Engineer: The target is a lysozyme inhibitor LprI-like N-terminal domain-containing protein from Pseudomonadaceae, or possibly one domain of it: MSVKFSQLLKEAEQEPGSEGKEALKNLKEAKLHWEEFRRTFCLSMSETYGSEWESANESDCRERLTKSFTSDMNHYGY

The starting binder is an antibody Fv: VH: QVQLVQSGAEVKKPGASVKVSCKAFGYTRTDKAIHWVRQAPGQGLEWVGWILPKNGFTRYAQKFQGRVTMTRDTSISTAYMELSRLRSDDTAVYYCARPNDSSLIALGSWGQGTMVTVSS VL: DIQMTQSPSSVSASVGDRVTIACQASQYNTDFVNWYQQRPGKAPQLLIYADDELESGVPSRFSGSGSGTDFTLTINSLQPEDFATYYCQQASVYYSTFGGGTKLEIK

The two are predicted to dock like this:
Amino acid sequence: MSVKFSQLLKEAEQEPGSEGKEALKNLKEAKLHWEEFRRTFCLSMSETYGSEWESANESDCRERLTKSFTSDMNHYGY
Amino acid sequence: QVQLVQSGAEVKKPGASVKVSCKAFGYTRTDKAIHWVRQAPGQGLEWVGWILPKNGFTRYAQKFQGRVTMTRDTSISTAYMELSRLRSDDTAVYYCARPNDSSLIALGSWGQGTMVTVSS
Amino acid sequence: DIQMTQSPSSVSASVGDRVTIACQASQYNTDFVNWYQQRPGKAPQLLIYADDELESGVPSRFSGSGSGTDFTLTINSLQPEDFATYYCQQASVYYSTFGGGTKLEIK
Repeated sequence: MSVKFSQLLKEAEQEPGSEGKEALKNLKEAKLHWEEFRRTFCLSMSETYGSEWESANESDCRERLTKSFTSDMNHYGY
Repeated sequence: QVQLVQSGAEVKKPGASVKVSCKAFGYTRTDKAIHWVRQAPGQGLEWVGWILPKNGFTRYAQKFQGRVTMTRDTSISTAYMELSRLRSDDTAVYYCARPNDSSLIALGSWGQGTMVTVSS
Repeated sequence: DIQMTQSPSSVSASVGDRVTIACQASQYNTDFVNWYQQRPGKAPQLLIYADDELESGVPSRFSGSGSGTDFTLTINSLQPEDFATYYCQQASVYYSTFGGGTKLEIK
């Protein structure tokens, strides 16, 4: 995920003028909020399924959502 | 507008534990993480970890994993950081901090700091 | 893990000078960088967040810039109250790393 996102940011850095800067900032903001969603969602799922599975369930949840997001980025040529 | 007030200075011996409190006043939120940052005398800032008051979830810097425990009591708007098996190099000012309302991560509100001295 | 290296570790300057402070990430940084000011004996205060956004109440002589591995804090027309230590911070919703700090001293 971070390799694909780095490619997106590098592409935005190459855009001239204020549109490139705004795109960079918007991409970083989108990433931050997506990570917060992933964090809170996966915590909610692990809390629901009990403490004995909490660490493994949270880690698996993060991994699956990350794979889904990366697949979507590849679809747009990233 | 949140004000963070920390417990007073502590003097501890090596091997002991210390528990520092951080009480939030004003507009308080349980969906913003309370961070802990320490600063040894004459040194820079070192991130210790955070706790989310809403559900008690934590993240610790790897250096502190296994020695630090962060807890909270939302009924009194207070977060706690406990550091165990203290060493002399744990001597530092310990700050709590919280993101301002417009950010998830940028620490806009800071406590006054708690000096923890570890000496034999 | 990303490490943040600040340079210089200290700088001497005069009132009215323009000062730049650099912060370099150990690898391409995809998270926001924030900047803090710490006066002697006081808690840090947020100056710049989200790479280049000025915190409320912070004078416009402070500015942030950079992307990738190279980030800078610039102070235009240095004032007496600006003599302090400055820290960069790389942060995500999970983890955070501070730079080592830059002490700004009066010449």

Where do they meet?

Analyst: All structures and outcomes here come from computation, and none from measurement. H: and L: mark the binder's heavy and light chains, target residues have no prefix, and numbering is sequential along each chain.

The site is mostly helical. CDR-L1 lies against the target's F5, S6, L9, K10 and E13 and reaches K28 and K31, while acidic CDR-L2 residues pair with K25 and K28. L:F32, H:L104 and H:I105 gather around L32. CDR-H2 and CDR-L3 face a largely charged region that includes R39, E58 and R62. Each candidate is compared with the baseline, the best design so far.

Engineer: What comes of H:N55Y in CDR-H2 together with L:N29L in CDR-L1?

Analyst: The pair is favored by the calculation and becomes the baseline. H:N55 rests against E47, whereas the tyrosine only grazes S44. L:N29 brushes K28, and the leucine brushes both L9 and K28. Elsewhere, H:L52 now meets R39, H:L104 meets H33, and L:V93 gains a backbone hydrogen bond to R39. The benefit may be indirect, and neither swap can be credited alone.

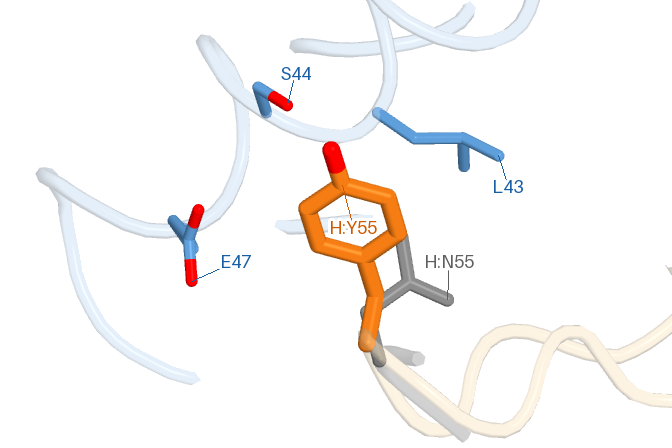
H:N55Y near L43, S44 and E47, with the old side chain gray, the new one orange and target residues blue. These views use one predicted model apiece and draw its polar contacts as dashes; only those that persist from model to model count as bonds in the text.

Engineer: And L:D51F, in CDR-L2?

Analyst: It is strongly disfavored. The aspartate forms a salt bridge with K28, and with phenylalanine there is no reliable prediction of how the binder sits. Replacing the lysine's charge partner with a bulky nonpolar ring is the likely cost.

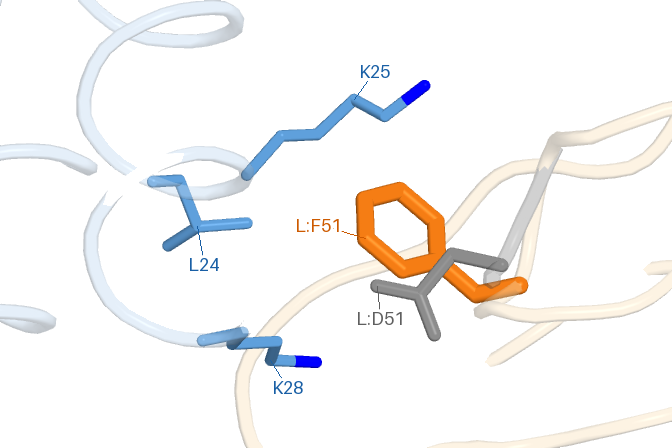
L:D51F laid onto the baseline pose, beside L24, K25 and K28.

Engineer: How does L:Y28R in CDR-L1 fare?

Analyst: The calculation disfavors it heavily. The tyrosine lies along S6, L9, K10 and E13, hydrogen bonding to E13 and the backbone of K10. The arginine variant cannot be placed with confidence. Arginine could in principle pair with E13, but it lacks the ring and would bring positive charge near K10.

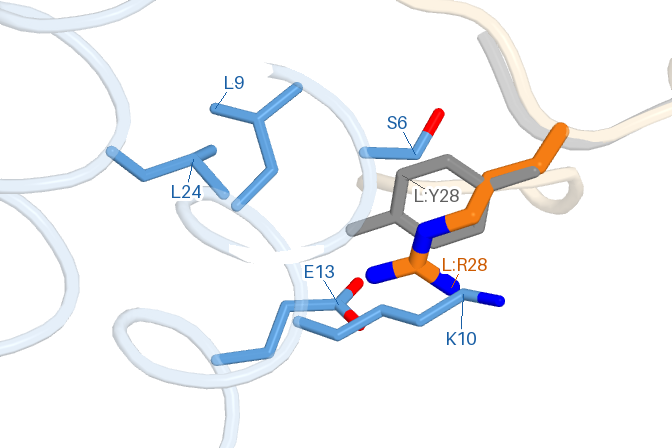
L:Y28R overlaid on the baseline pose, with S6, L9, K10 and E13.

Engineer: What about L:F32M in the same loop?

Analyst: That is also disfavored by a wide margin. The phenylalanine presses against K28, E29 and L32, and the variant has no dependable pose. Methionine is hydrophobic but flexible, so this spot may need a broad, rigid face.

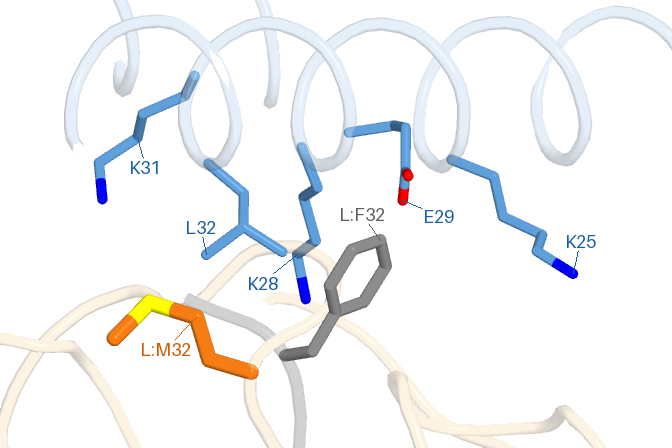
L:F32M placed on the baseline pose, near K28, E29 and L32.

Engineer: Suppose the swap is L:Y28W.

Analyst: It is strongly disfavored. No trustworthy complex emerges to compare with the tyrosine's packing and hydrogen bonds at K10 and E13. Tryptophan is larger and has no hydroxyl, which suggests that an aromatic ring alone is not enough.

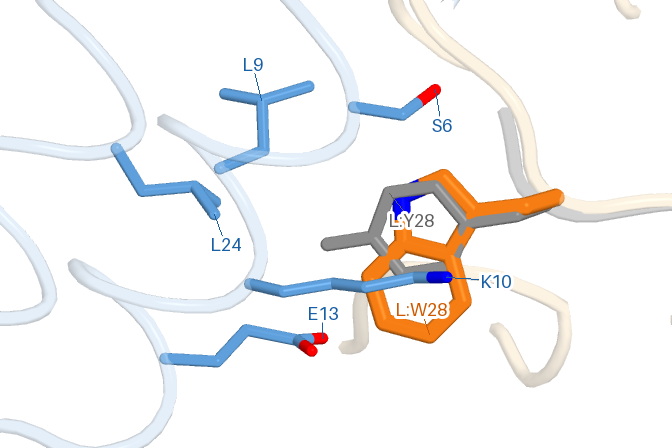
L:Y28W superimposed on the baseline pose, by S6, L9, K10 and E13.

Engineer: Take H:R59S in CDR-H2 with L:Y94T in CDR-L3.

Analyst: This candidate is disfavored. H:R59 makes a salt bridge with E58, though it sits near the like charge of R62. L:Y94 leans on R39 and R62 and hydrogen bonds to R38 and the backbone of R39. Neither shorter replacement keeps a steady contact, and R39 also loses its packing with H:L52 and its hydrogen bond with L:V93. Either swap could be responsible.

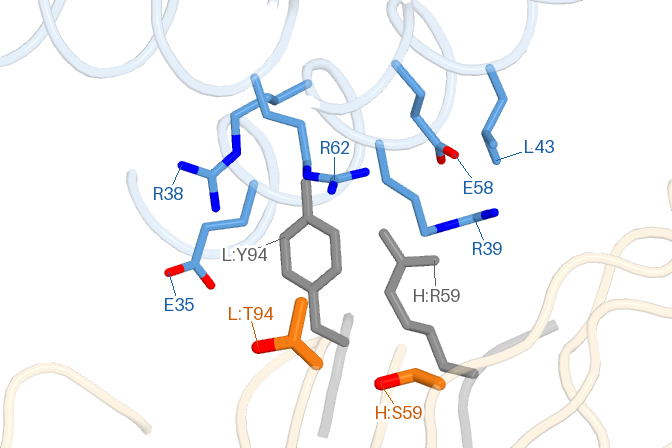
L:Y94T and H:R59S, shown with R38, R39, E58 and R62.

Engineer: What does H:L52H do in CDR-H2?

Analyst: The calculation disfavors it. Leucine sits against R39, while histidine hardly reaches it, and the backbone hydrogen bond between L:V93 and R39 disappears. The more polar ring may fit less well beside the arginine.

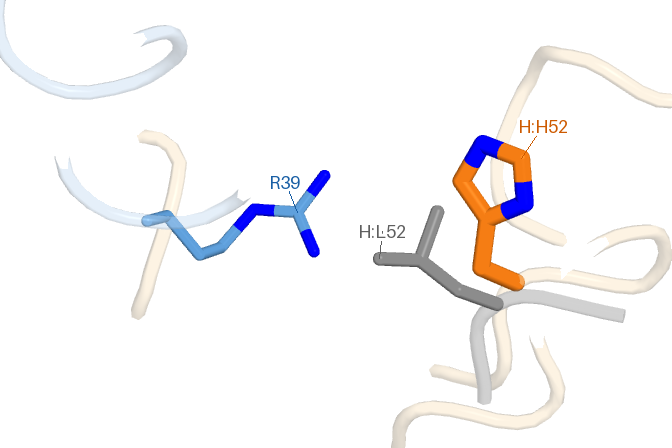
H:L52H beside the target's R39.

Engineer: And L:Y94T by itself?

Analyst: It is disfavored on its own too. Threonine keeps none of the tyrosine's contacts with R38, R39 and R62, probably because it is too short. H:Y55 picks up L43, but L:Y28 leaves S6, and the same H:L52 packing and L:V93 hydrogen bond are lost. This swap could account for the earlier pair's result, which leaves the effect of H:R59S unresolved.

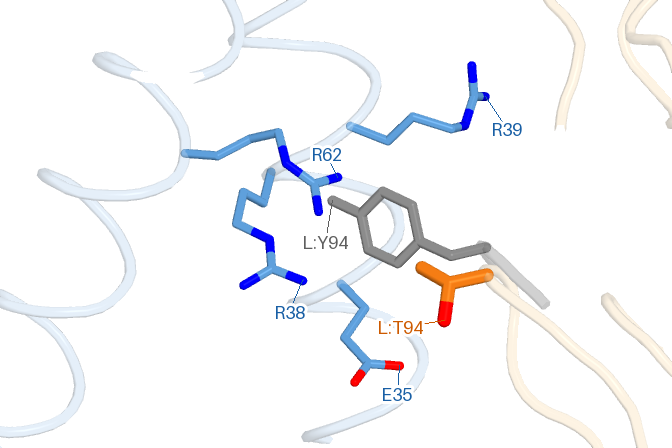
L:Y94T with E35, R38, R39 and R62.

Engineer: How about H:A33D, in CDR-H1?

Analyst: This one is favored by the calculation and joins the baseline. Alanine only skims R39, whereas aspartate forms a salt bridge with it. That charge pairing appears to outweigh the loss of H:L52 against R39, H:L104 against H33, and the L:V93 backbone hydrogen bond to R39.

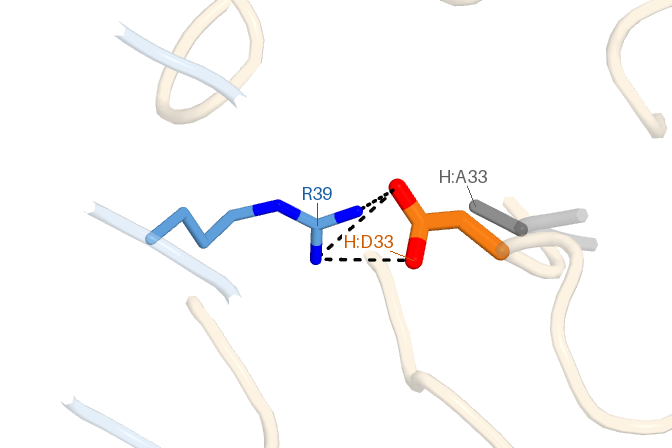
H:A33D next to the target's R39.

Engineer: On that baseline, what happens with L:Y94N?

Analyst: The calculation has no clear preference, so tyrosine stays. Its packing against R39 and R62 gives way to a hydrogen bond from asparagine to R62, while K25 trades packing with L:F32 for packing with L:D52. A polar link to R62 seems able to stand in for the ring.

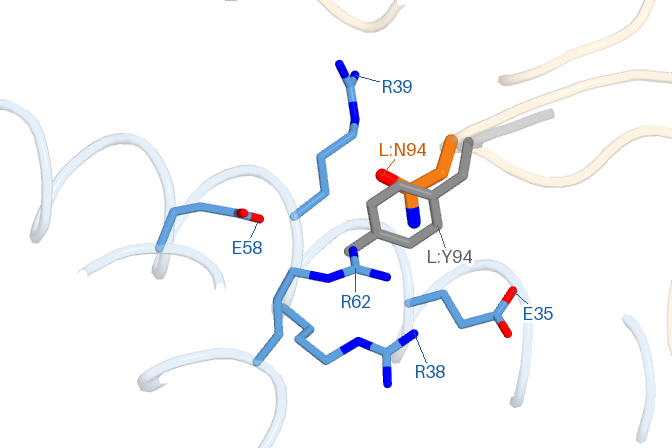
L:Y94N among R38, R39, E58 and R62.

Engineer: Consider L:Y28S in CDR-L1 plus L:V93R in CDR-L3.

Analyst: Together they are heavily disfavored. In the baseline, L:Y28 covers S6, L9, K10 and E13, and L:V93 fits against E35, E36 and R39. The variant's placement is too uncertain to read contacts from. Serine removes the ring, and arginine may crowd or repel R39 despite the nearby glutamates, but the effects cannot be separated.

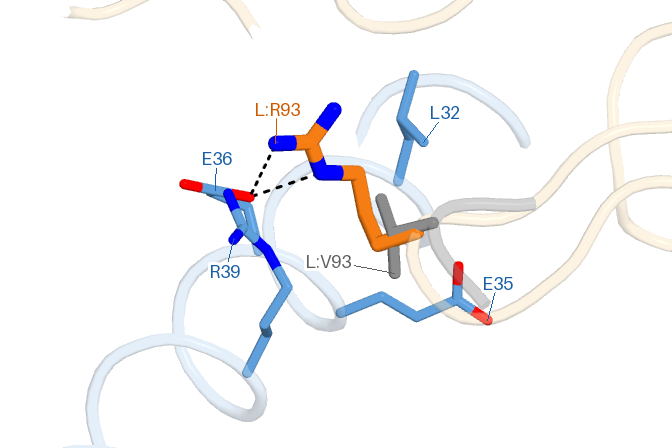
L:V93R with L32, E35, E36 and R39.

Engineer: Where does L:T30Y in CDR-L1 land?

Analyst: It is disfavored. Threonine nestles among F5, S6, L9 and K31 and hydrogen bonds to K31. Tyrosine keeps only the packing with L9 and K31, so its long ring probably suits this niche less well than a compact side chain.

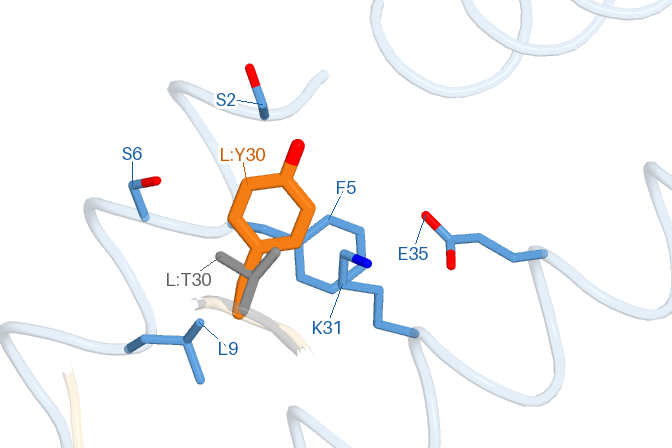
L:T30Y near F5, S6, L9 and K31.

Engineer: And L:T30I combined with L:Y94W?

Analyst: They come out about level with the baseline, and neither is kept. Isoleucine retains the threonine's packing partners and adds S2, but gives up the hydrogen bond to K31. Tryptophan lies against R39 and R62 as tyrosine does. Both may be tolerated, or a gain from one may offset a loss from the other.

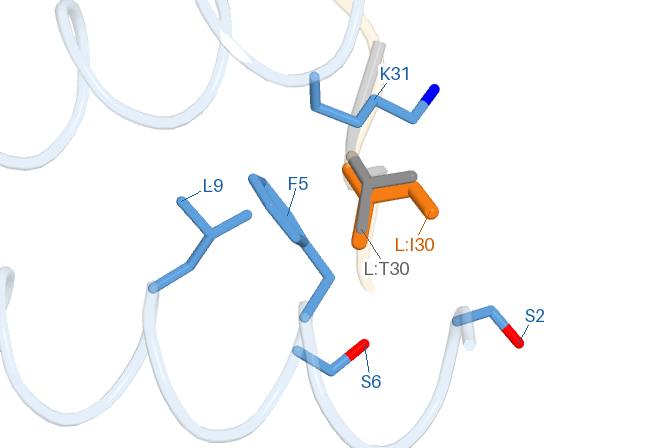
L:T30I alongside S2, F5, S6, L9 and K31.

Engineer: What of H:F57M in CDR-H2 with L:Y28Q?

Analyst: The calculation disfavors the combination. H:F57 contacts L43 and E54 in this baseline, while methionine contacts R39, L43 and E58. Glutamine keeps only K10 of the tyrosine's partners. E13 loses its hydrogen bonds with L:Y28 and the framework residue L:S67, though it gains one with the backbone of L:G68, and H:L104 regains H33. Given the other L:Y28 variants, glutamine is the likelier cause, but it is not isolated here.

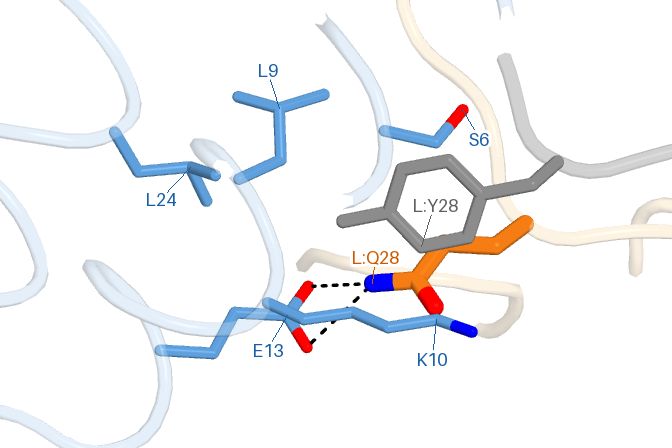
L:Y28Q with S6, L9, K10 and E13.

Engineer: How do H:I105V in CDR-H3 and L:Y94D do together?

Analyst: They are favored, and both enter the baseline. Valine stays against L32 as isoleucine does. Aspartate exchanges the tyrosine's packing on R39 and R62 for a salt bridge with R62. L:D52 also settles against K25, and L:V93 against L32. An acid among arginines is a plausible reason for the gain, although the valine may contribute.

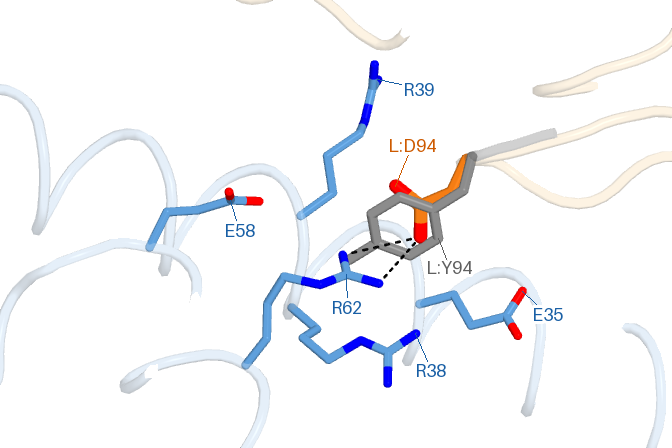
L:Y94D amid E35, R38, R39, E58 and R62.

Engineer: What about L:F32S in CDR-L1 with L:S92I in CDR-L3?

Analyst: That candidate is strongly disfavored. L:F32 covers K28, E29 and L32, whereas L:S92 scarcely meets E35, and with both replaced no credible pose is predicted. Loss of the ring would fit the L:F32M result, but the added bulk of isoleucine could matter too.

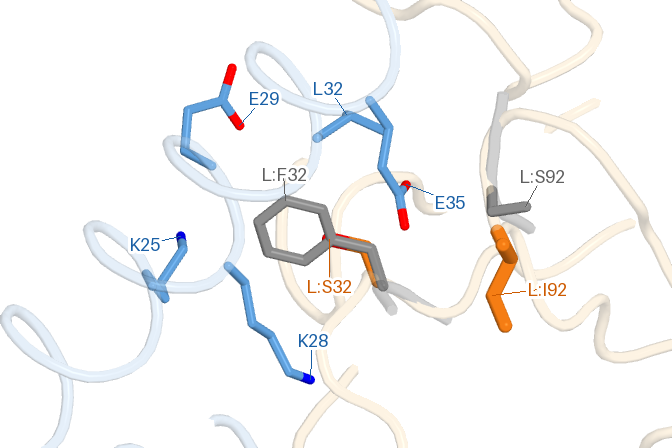
L:F32S and L:S92I laid onto the baseline pose, with K28, E29, L32 and E35.

Engineer: And H:F57G in CDR-H2?

Analyst: The calculation favors it, so it is carried forward. Phenylalanine at this stage rests on L43 and E47, while glycine only just reaches L43. Nearby H:Y55 now lies against L43 and S44, and farther off L:T30 gains M1 as L:Y28 loses S6. Removing the ring may give H:Y55 room or let the loop relax. The glycine's own contacts do not explain the gain.

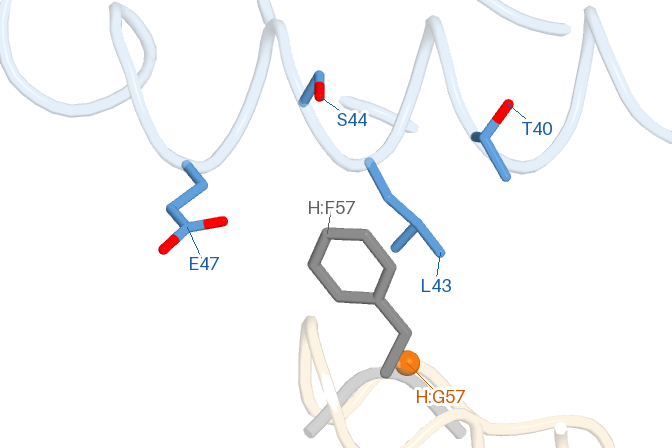
H:F57G by T40, L43, S44 and E47.

Engineer: What does H:D33Q give, in CDR-H1?

Analyst: It is disfavored, and aspartate stays. The salt bridge with R39 dwindles to a glancing contact, and L:T30 loses its packing on S6 and its backbone hydrogen bond to K31. Both alanine and glutamine trail aspartate, which points to the negative charge as the useful feature.

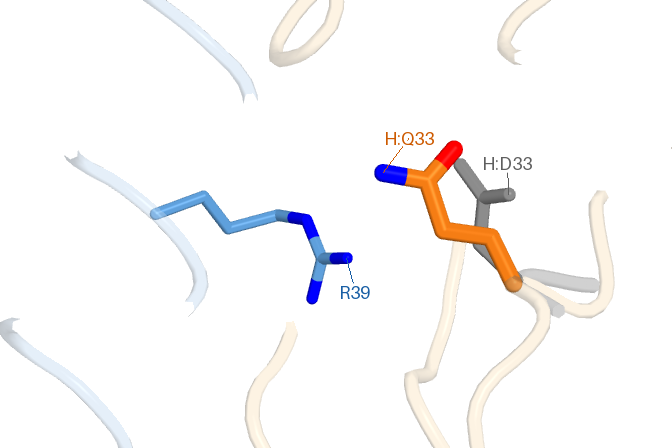
H:D33Q with the target's R39.

Engineer: Which design is best overall?

Analyst: The one carrying H:A33D, H:N55Y, H:F57G, H:I105V, L:N29L and L:Y94D. It is strongly favored over the start, and its interface is predicted with confidence. Its sequence is: VH: QVQLVQSGAEVKKPGASVKVSCKAFGYTRTDKDIHWVRQAPGQGLEWVGWILPKYGGTRYAQKFQGRVTMTRDTSISTAYMELSRLRSDDTAVYYCARPNDSSLVALGSWGQGTMVTVSS VL: DIQMTQSPSSVSASVGDRVTIACQASQYLTDFVNWYQQRPGKAPQLLIYADDELESGVPSRFSGSGSGTDFTLTINSLQPEDFATYYCQQASVDYSTFGGGTKLEIK

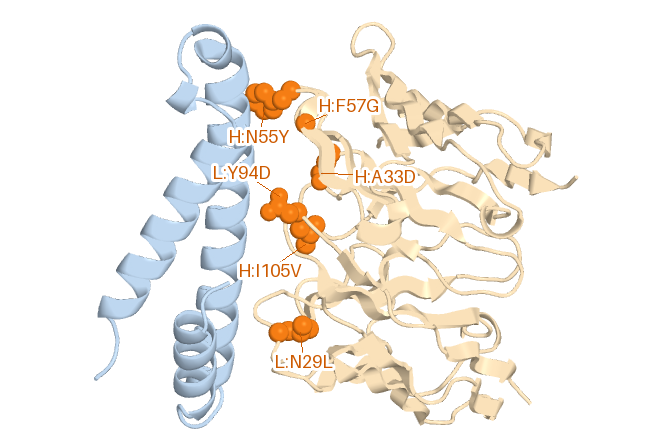
The whole final complex, with the target pale blue, the binder pale orange and side chains that differ from the start as orange spheres.

Engineer: So what does this target want from a binder?

Analyst: The predictions favor acids facing its basic residues. In the best design, H:D33 pairs with R39, L:D51 with K28, and L:D94 with R38 and R62. Single swaps support H:D33 and L:D51, while at L:94 the tolerated residues all keep contact with R62. L:D31, L:D52 and L:E53 also pair with lysines, though no candidate varies them.

For packing, the predictions favor tyrosine at L:28 along L9, K10 and E13, phenylalanine at L:32 over K28, E29 and the target's L32, and a compact branched residue such as threonine at L:30. Aliphatic side chains at H:104, H:105 and L:93 complete the cover of the target's L32. In CDR-H2, leucine is preferred to histidine at H:52, and glycine to phenylalanine at H:57 when H:Y55 is present.

The swaps to avoid, by these predictions, are those that replace L:Y28 or L:F32, even with similar residues, remove the charge of L:D51 or H:D33, put a large ring at L:30, or leave L:94 out of reach of the arginines.